The target is a PqqD family protein from Pseudonocardiaceae.

Target sequence: MSEYYELAEHVVRRPTTSGLTMLFDRRKGVMYELNETASAVVDLLAEGTDGNDELVTALAEQFDADPEEIRGDVQAMLADFTSDGLVAVREAHKVV

Starting binder: SSAVEALEGFEDPLEWLLVLLNLPREGFGGPMKVPIELLMKHIELAERRGELGELSEREKEIVEFAKEVYEEWRREREEEEEEEQ

Folding the sequences together gives this model.
Amino acid sequence: MSEYYELAEHVVRRPTTSGLTMLFDRRKGVMYELNETASAVVDLLAEGTDGNDELVTALAEQFDADPEEIRGDVQAMLADFTSDGLVAVREAHKVV
Amino acid sequence: SSAVEALEGFEDPLEWLLVLLNLPREGFGGPMKVPIELLMKHIELAERRGELGELSEREKEIVEFAKEVYEEWRREREEEEEEEQ
Repeated sequence: MSEYYELAEHVVRRPTTSGLTMLFDRRKGVMYELNETASAVVDLLAEGTDGNDELVTALAEQFDADPEEIRGDVQAMLADFTSDGLVAVREAHKVV
Repeated sequence: SSAVEALEGFEDPLEWLLVLLNLPREGFGGPMKVPIELLMKHIELAERRGELGELSEREKEIVEFAKEVYEEWRREREEEEEEEQ
């Protein structure tokens, strides 16, 4: 089953000059500063790279890593973001 | 536990800010996460004491973003409360 992800509508994103991305959750009133890897994931989502496989491939390239070695970490990160309400999960569209 | 819980008991607003903003962000599990009202409380106290100049450029960017989103977030909450009246 393919999963797709999107940054939640109520989340404000601000990339910084240091390369770390900040988020603000407008519903909960909670602010985040993301680490380097989490920033890359969120930035990819905002740029339209939203599928699990596409995210893993892009991150592996960006960090010069083996996709199979990082897949679990990427999936765990997306689950944590979803649990915090920062990311929404969608199943693949079926052609109608 | 959250980073905010680790800062319980700090009375100095600048020290609180410096520790919060520089907690380790290792691996997947630890982005900084803080309620905006609590963050702004310490920012405003440090600002009143003239201490925000001690912050690095990264830390100043964080403070600027916090101020922007807090002002808008509070305004929106006030509008929602009025509409419910």

All structures and binding effects described here are computed predictions, not experimental measurements.

## Trial 1

What does I36L/R58V/W73F do to the starting binder, our first template?

Prediction: Affinity is lower. Leu36 still touches target Phe24 but loses Gly29 and Met31. Val58 cannot form arginine's salt bridge to target Glu33, and Phe73 lacks tryptophan's hydrogen bond to the target's Arg26 backbone. Any of these losses could contribute.

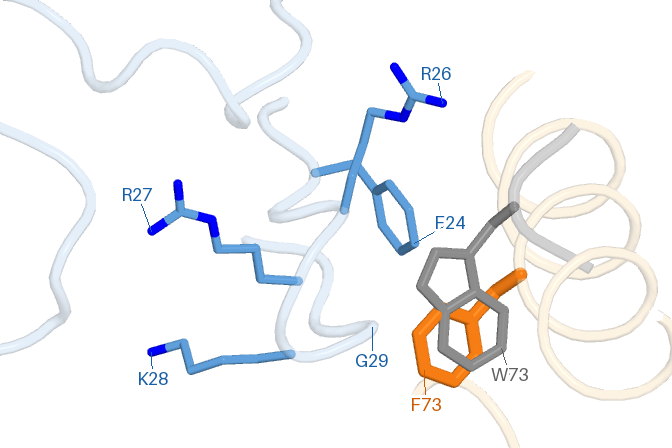
W73F near target Phe24, Arg26 and Gly29, with the old side chain gray, the new one orange and target residues blue. The close-ups each come from a single predicted structure, whose polar contacts are dashed; some don't hold up in repeat predictions, and the text doesn't count them.

## Trial 2

How does R25Q/I36T/W73R fare?

Prediction: The modelled interaction gets weaker. Gln25 trades a salt bridge with target Glu33 for a hydrogen bond. Thr36 and Arg73 keep their hydrogen bonds to the target backbone, but both put polar groups beside target Phe24, which probably prefers hydrophobic neighbors.

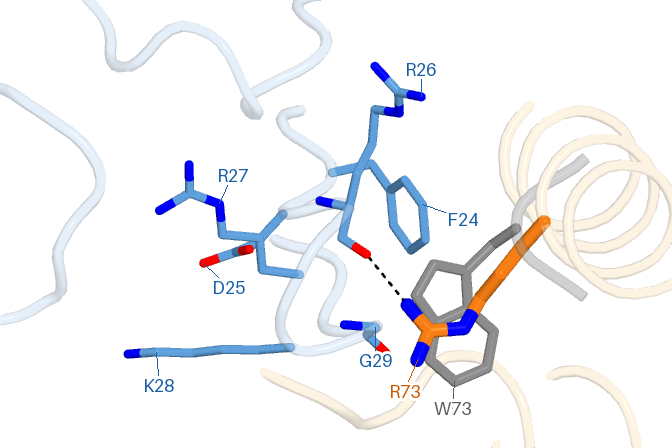
W73R with target Phe24, Arg26 and Gly29.

## Trial 3

What happens with W73Y alone?

Prediction: Affinity is about the same, and the template stays. Tyrosine covers target Phe24, Arg26 and Gly29 as tryptophan does, but without the hydrogen bond to Arg26, suggesting that bond is dispensable.

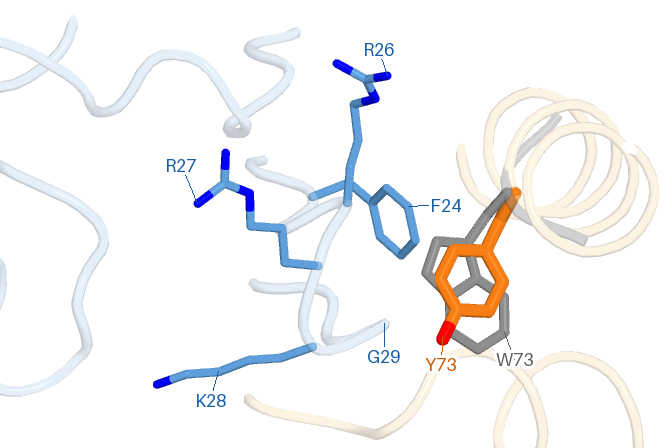
W73Y with target Phe24, Arg26 and Gly29.

## Trial 4

Where does M32Q/I36V/A66W lead?

Prediction: The design is much less likely to bind, by the model. Gln32 keeps its backbone pairing with target Glu33 but stops packing against it, and Val36 loses target Phe24. Trp66 reaches target Met22 as well as Met31, yet so much bulk in place of alanine may disturb the fit: binder Arg58 also loses its salt bridge.

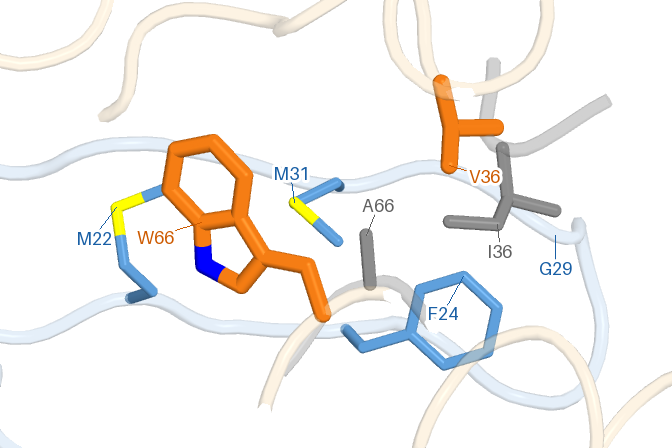
I36V and A66W with target Met22, Phe24, Gly29 and Met31.

## Trial 5

What comes of R25K/E26I/I36V?

Prediction: The modelled interaction holds steady, leaving the template as it is. Lys25 preserves the salt bridge to target Glu33, and position 26 only grazes the target either way. Val36 loses target Met31 but retains Phe24 and the backbone bond to Gly29, so valine can be tolerated here.

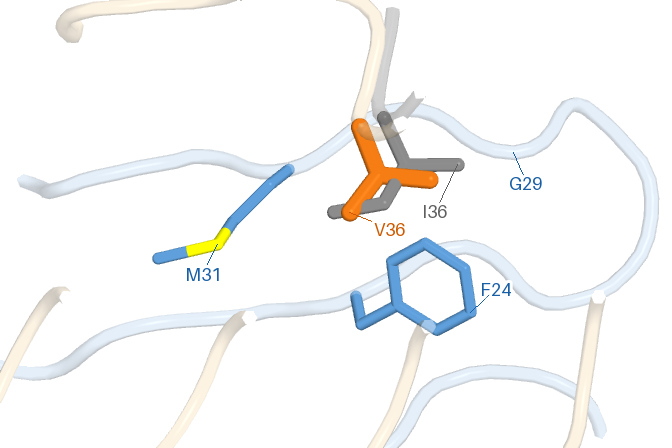
I36V with target Phe24, Gly29 and Met31.

## Trial 6

How does the binder respond to M32Q/L39F/E61W?

Prediction: Affinity is far lower. Gln32 again stops packing on target Glu33, while Phe39 sets a larger, rigid side chain against target Met31. Trp61 gives up glutamate's hydrogen bonds to target Thr17 and lies along Arg14, Pro15 and Thr16 instead. The responsibility cannot be assigned to one substitution.

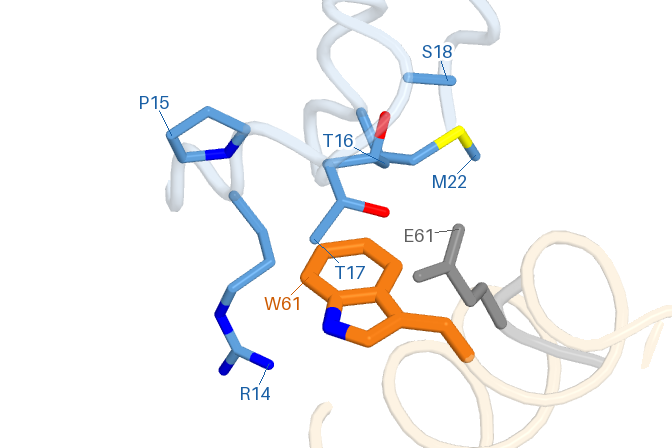
E61W with target Arg14, Pro15, Thr16 and Thr17.

## Trial 7

What is the effect of P31Y?

Prediction: Affinity is higher, and this design becomes the template. Proline, in the binder's strand, touches only target Leu34. Tyrosine adds packing on target Tyr32 and Phe81 and a hydrogen bond to Asp80, so its ring and hydroxyl seem well matched to a hydrophobic patch with an acidic rim. The preceding binder loop gains contacts too: Phe28 with target Val41 and Val74, and Gly29 with Thr37.

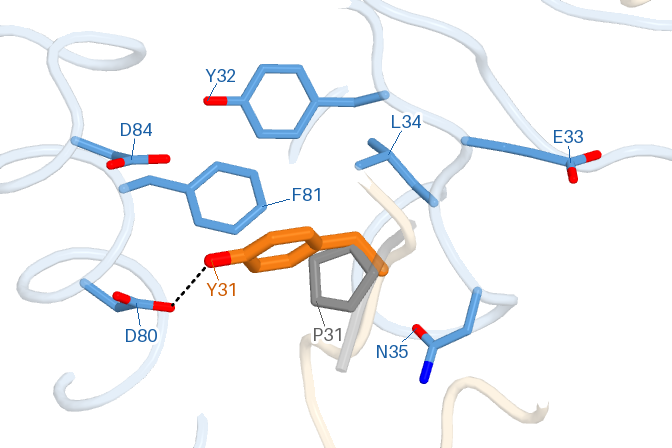
P31Y with target Tyr32, Leu34, Asp80 and Phe81.

## Trial 8

What does V34W/I36H/R58Y do to the new template?

Prediction: The modelled interaction gets much weaker. Trp34 adds packing on target Met31, His36 keeps isoleucine's partners, and Tyr58 replaces the salt bridge to target Glu33 with a hydrogen bond. Binder Trp73, however, loses its contact with target Phe24 and its bond to Arg26, perhaps because the new rings crowd the interface.

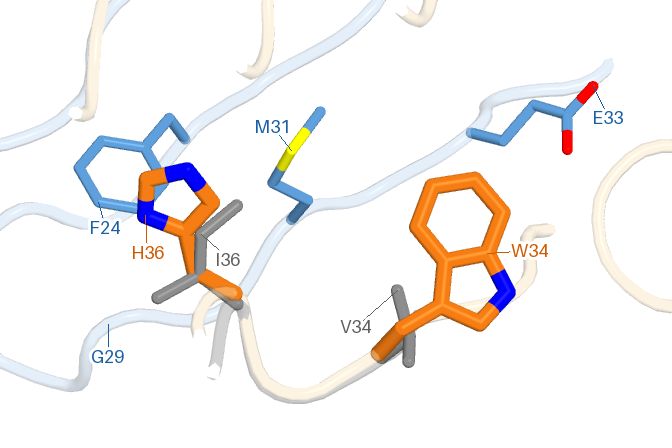
I36H and V34W with target Phe24, Gly29 and Met31.

## Trial 9

How does R25E/R58E/V69A turn out?

Prediction: By the model, binding is less likely. Both salt bridges to target Glu33 vanish, and acids now sit near that acidic residue, a plausible cost even though Glu58 hydrogen-bonds to target Thr16 and Ser18. Ala69 still touches target Phe24, with less surface than valine offers.

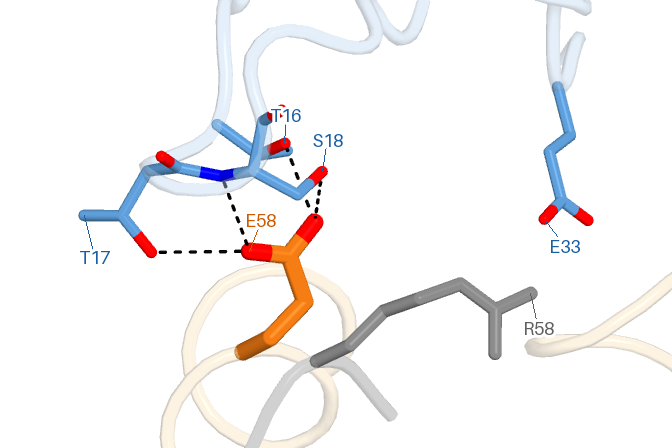
R58E with target Thr16, Ser18 and Glu33.

## Trial 10

What follows from I36P/L39F/E68D?

Prediction: Affinity is much lower. Proline has no amide hydrogen to donate, and position 36 loses its backbone bond to target Gly29, a likely contributor. Phe39 still meets target Met31 and Asp68 keeps the salt bridge to target Arg14, but binder Arg58 loses its bridge to Glu33.

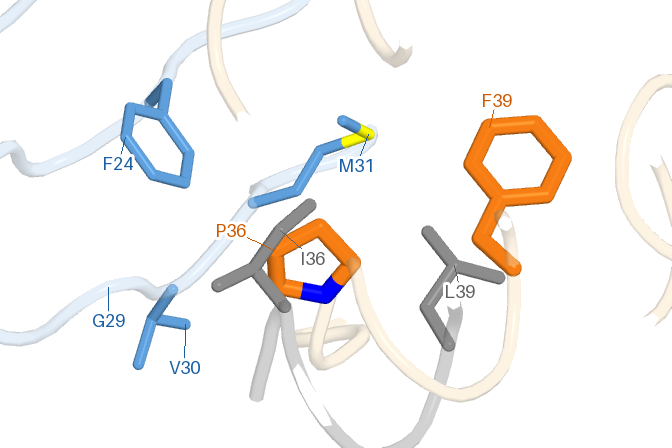
I36P and L39F with target Phe24, Gly29 and Met31.

## Trial 11

How does V34I/I62V/A66V compare with the template?

Prediction: The modelled interaction weakens. These modest size changes all surround target Met31: Ile34 gains packing on it, Val62 loses it, and Val66 keeps it. Binder Arg58 also loses its salt bridge. The site may be sensitive to shape even when the chemistry stays hydrophobic.

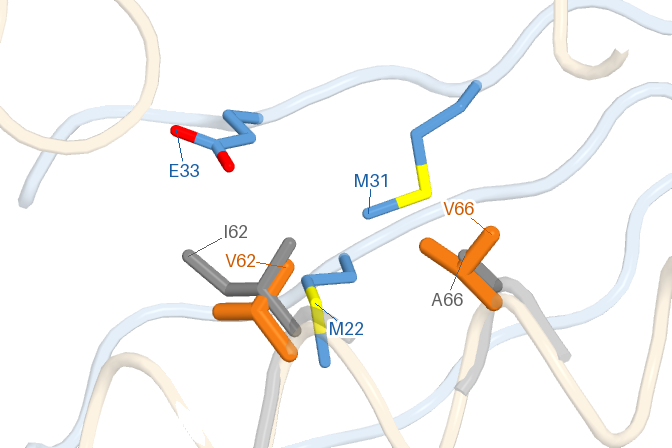
I62V and A66V with target Met22 and Met31.

## Trial 12

What about Y31R/L39E/E61T?

Prediction: Affinity is lower. Arg31 keeps tyrosine's packing partners and forms salt bridges with target Asp80 and Asp84, though binder Lys33 loses its own bridge to Asp84. Glu39 abandons target Met31 and brings a like charge near Glu33, while Thr61 loses the hydrogen bonds to target Thr17. These costs appear to outweigh the new bridges.

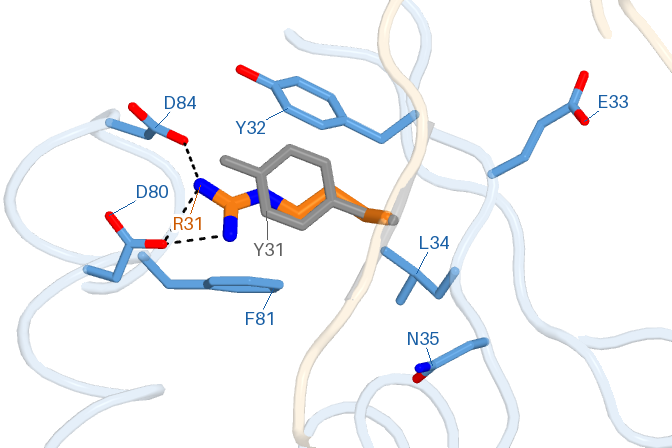
Y31R with target Tyr32, Leu34, Asp80, Phe81 and Asp84.

## Trial 13

What does G29S/E61W/W73Y bring?

Prediction: The design is about as likely to bind, by the model, and is not carried forward. Ser29 exchanges a backbone bond to target Thr37 for packing on Met77, while binder Phe28 picks up backbone bonds to Thr37 and Ala38. Tyr73 retains tryptophan's packing. Trp61 loses the bonds to target Thr17, so they seem expendable in this combination.

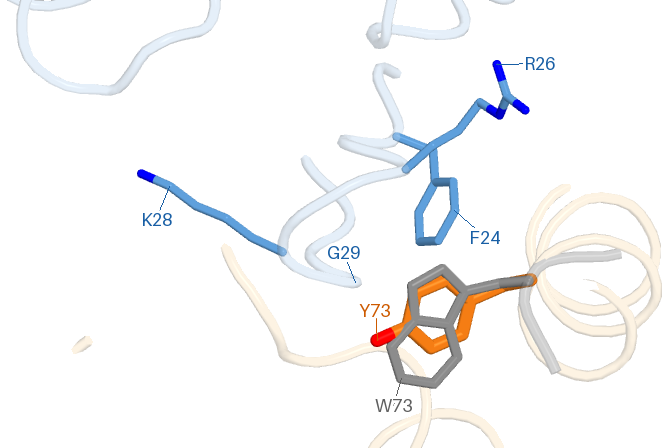
W73Y with target Phe24, Arg26 and Gly29.

## Trial 14

How does V34L/I36L/E76V perform?

Prediction: The modelled interaction is weaker. Leu34 adds packing on target Met31, but Leu36 stops packing on Gly29 and Met31, as in trial 1. Val76 gives up glutamate's salt bridge to target Arg26 and finds no lasting contact in return.

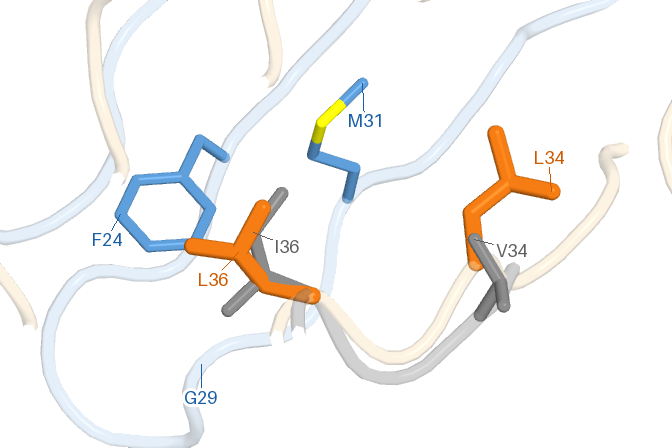
I36L and V34L with target Phe24, Gly29 and Met31.

## Trial 15

What does W73Y do now that the template carries Tyr31?

Prediction: Affinity is essentially unchanged, and the template keeps tryptophan. Tyrosine again packs on target Phe24, Arg26 and Gly29 without the hydrogen bond, which suggests either ring covers this patch adequately.

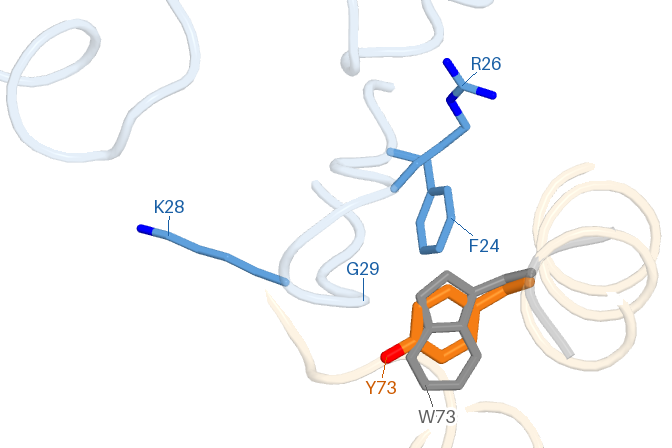
W73Y with target Phe24, Arg26 and Gly29.

## Trial 16

What results from M32Y?

Prediction: The modelled interaction stays level, so methionine remains. Tyrosine keeps the backbone pairing with target Glu33 and adds packing and a hydrogen bond there. Binder Ile36 and Ala66 lose touch with target Met31, which may offset the gain.

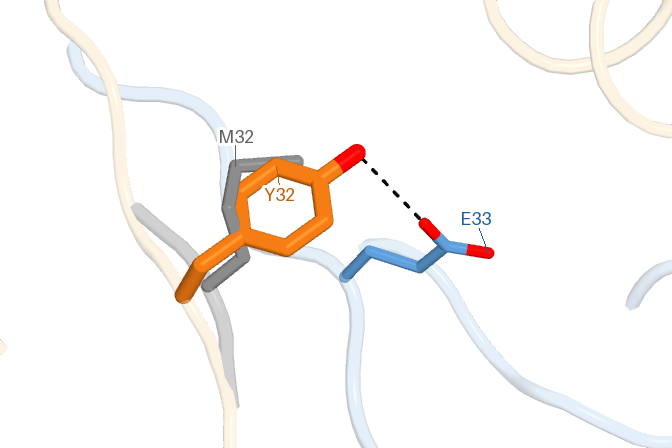
M32Y with target Glu33.

## Trial 17

How does L21E/R25M/I36L play out?

Prediction: Binding is less likely, by the model. Glu21 loses leucine's faint contact with target Glu33, and Met25 swaps its salt bridge for packing along target Glu33, Leu34 and Asn35. Leu36 again packs only on target Phe24. Every trial with I36L has lowered predicted affinity, though it never appears alone.

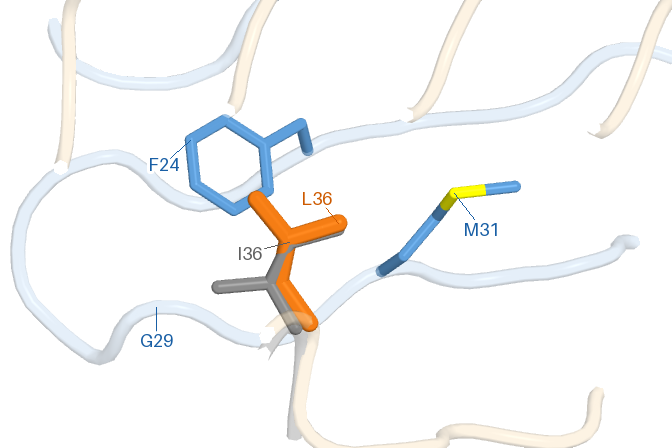
I36L with target Phe24, Gly29 and Met31.

## Trial 18

What happens with R25L/F28P/W73Y?

Prediction: Affinity is about the same, and the template is retained. Leu25 packs on target Glu33 instead of forming a salt bridge, and Tyr73 behaves as before. Pro28 keeps only target Asp73 from phenylalanine's broad footprint, which includes Val41, Val74 and Met77. The contacts do not explain why that loss is tolerated.

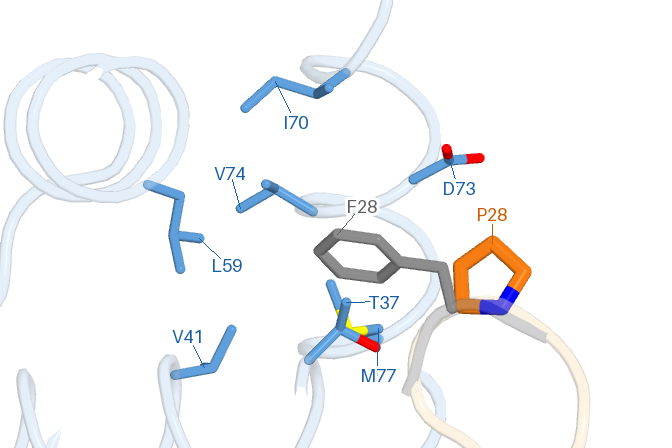
F28P with target Val41, Asp73, Val74 and Met77.

## Trial 19

What is the effect of S2F/V4A/R25L?

Prediction: Affinity is higher, and this design becomes the template. Positions 2 and 4 make no lasting target contact before or after. Leu25 replaces the salt bridge to target Glu33 with packing and keeps its backbone bond to Asn35. Other binder contacts shift in both directions, and R25L also appeared in the neutral trial 18, so the source of the gain is unclear.

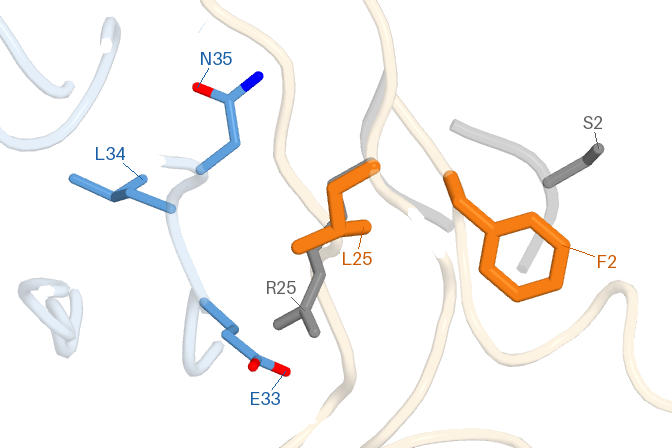
R25L and S2F, with target Glu33, Leu34 and Asn35.

## The resulting design

The best design overall carries S2F/V4A/R25L/P31Y. Its predicted affinity is far higher than that of the starting binder, and its interface is modelled with confidence.

Final binder: SFAAEALEGFEDPLEWLLVLLNLPLEGFGGYMKVPIELLMKHIELAERRGELGELSEREKEIVEFAKEVYEEWRREREEEEEEEQ

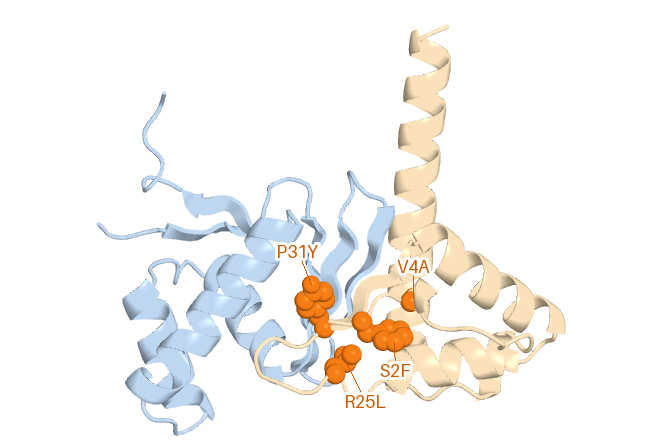
The final complex, with the target pale blue, the binder pale orange and side chains that differ from the start as orange spheres.

## What this target wants

The predictions favor a binder strand paired with the target's, through backbone bonds from positions 32 and 34 to target Glu33 and Met31, extended by a bond from position 36 to Gly29. Tyrosine at binder position 31, against target Tyr32, Leu34 and Phe81, is the only substitution that improves predicted affinity on its own.

The hydrophobic face formed by target Met22, Phe24 and Met31 appears to want closely fitted side chains: isoleucine or valine at binder position 36, along with Val34, Leu39, Ile62, Phe65, Ala66 and Val69. Tryptophan or tyrosine serves at 73. Around this core, the favored design pairs binder Lys33, Arg58, Glu68 and Glu76 with target Asp84, Glu33, Arg14 and Arg26, respectively. Position 25 needs no charge and accepts leucine.

The predictions argue against extra bulk around target Met31, acids near target Glu33, proline or leucine at binder position 36, and glutamine at 32. These cautions come from combined substitutions, so each is less certain than the case for Tyr31.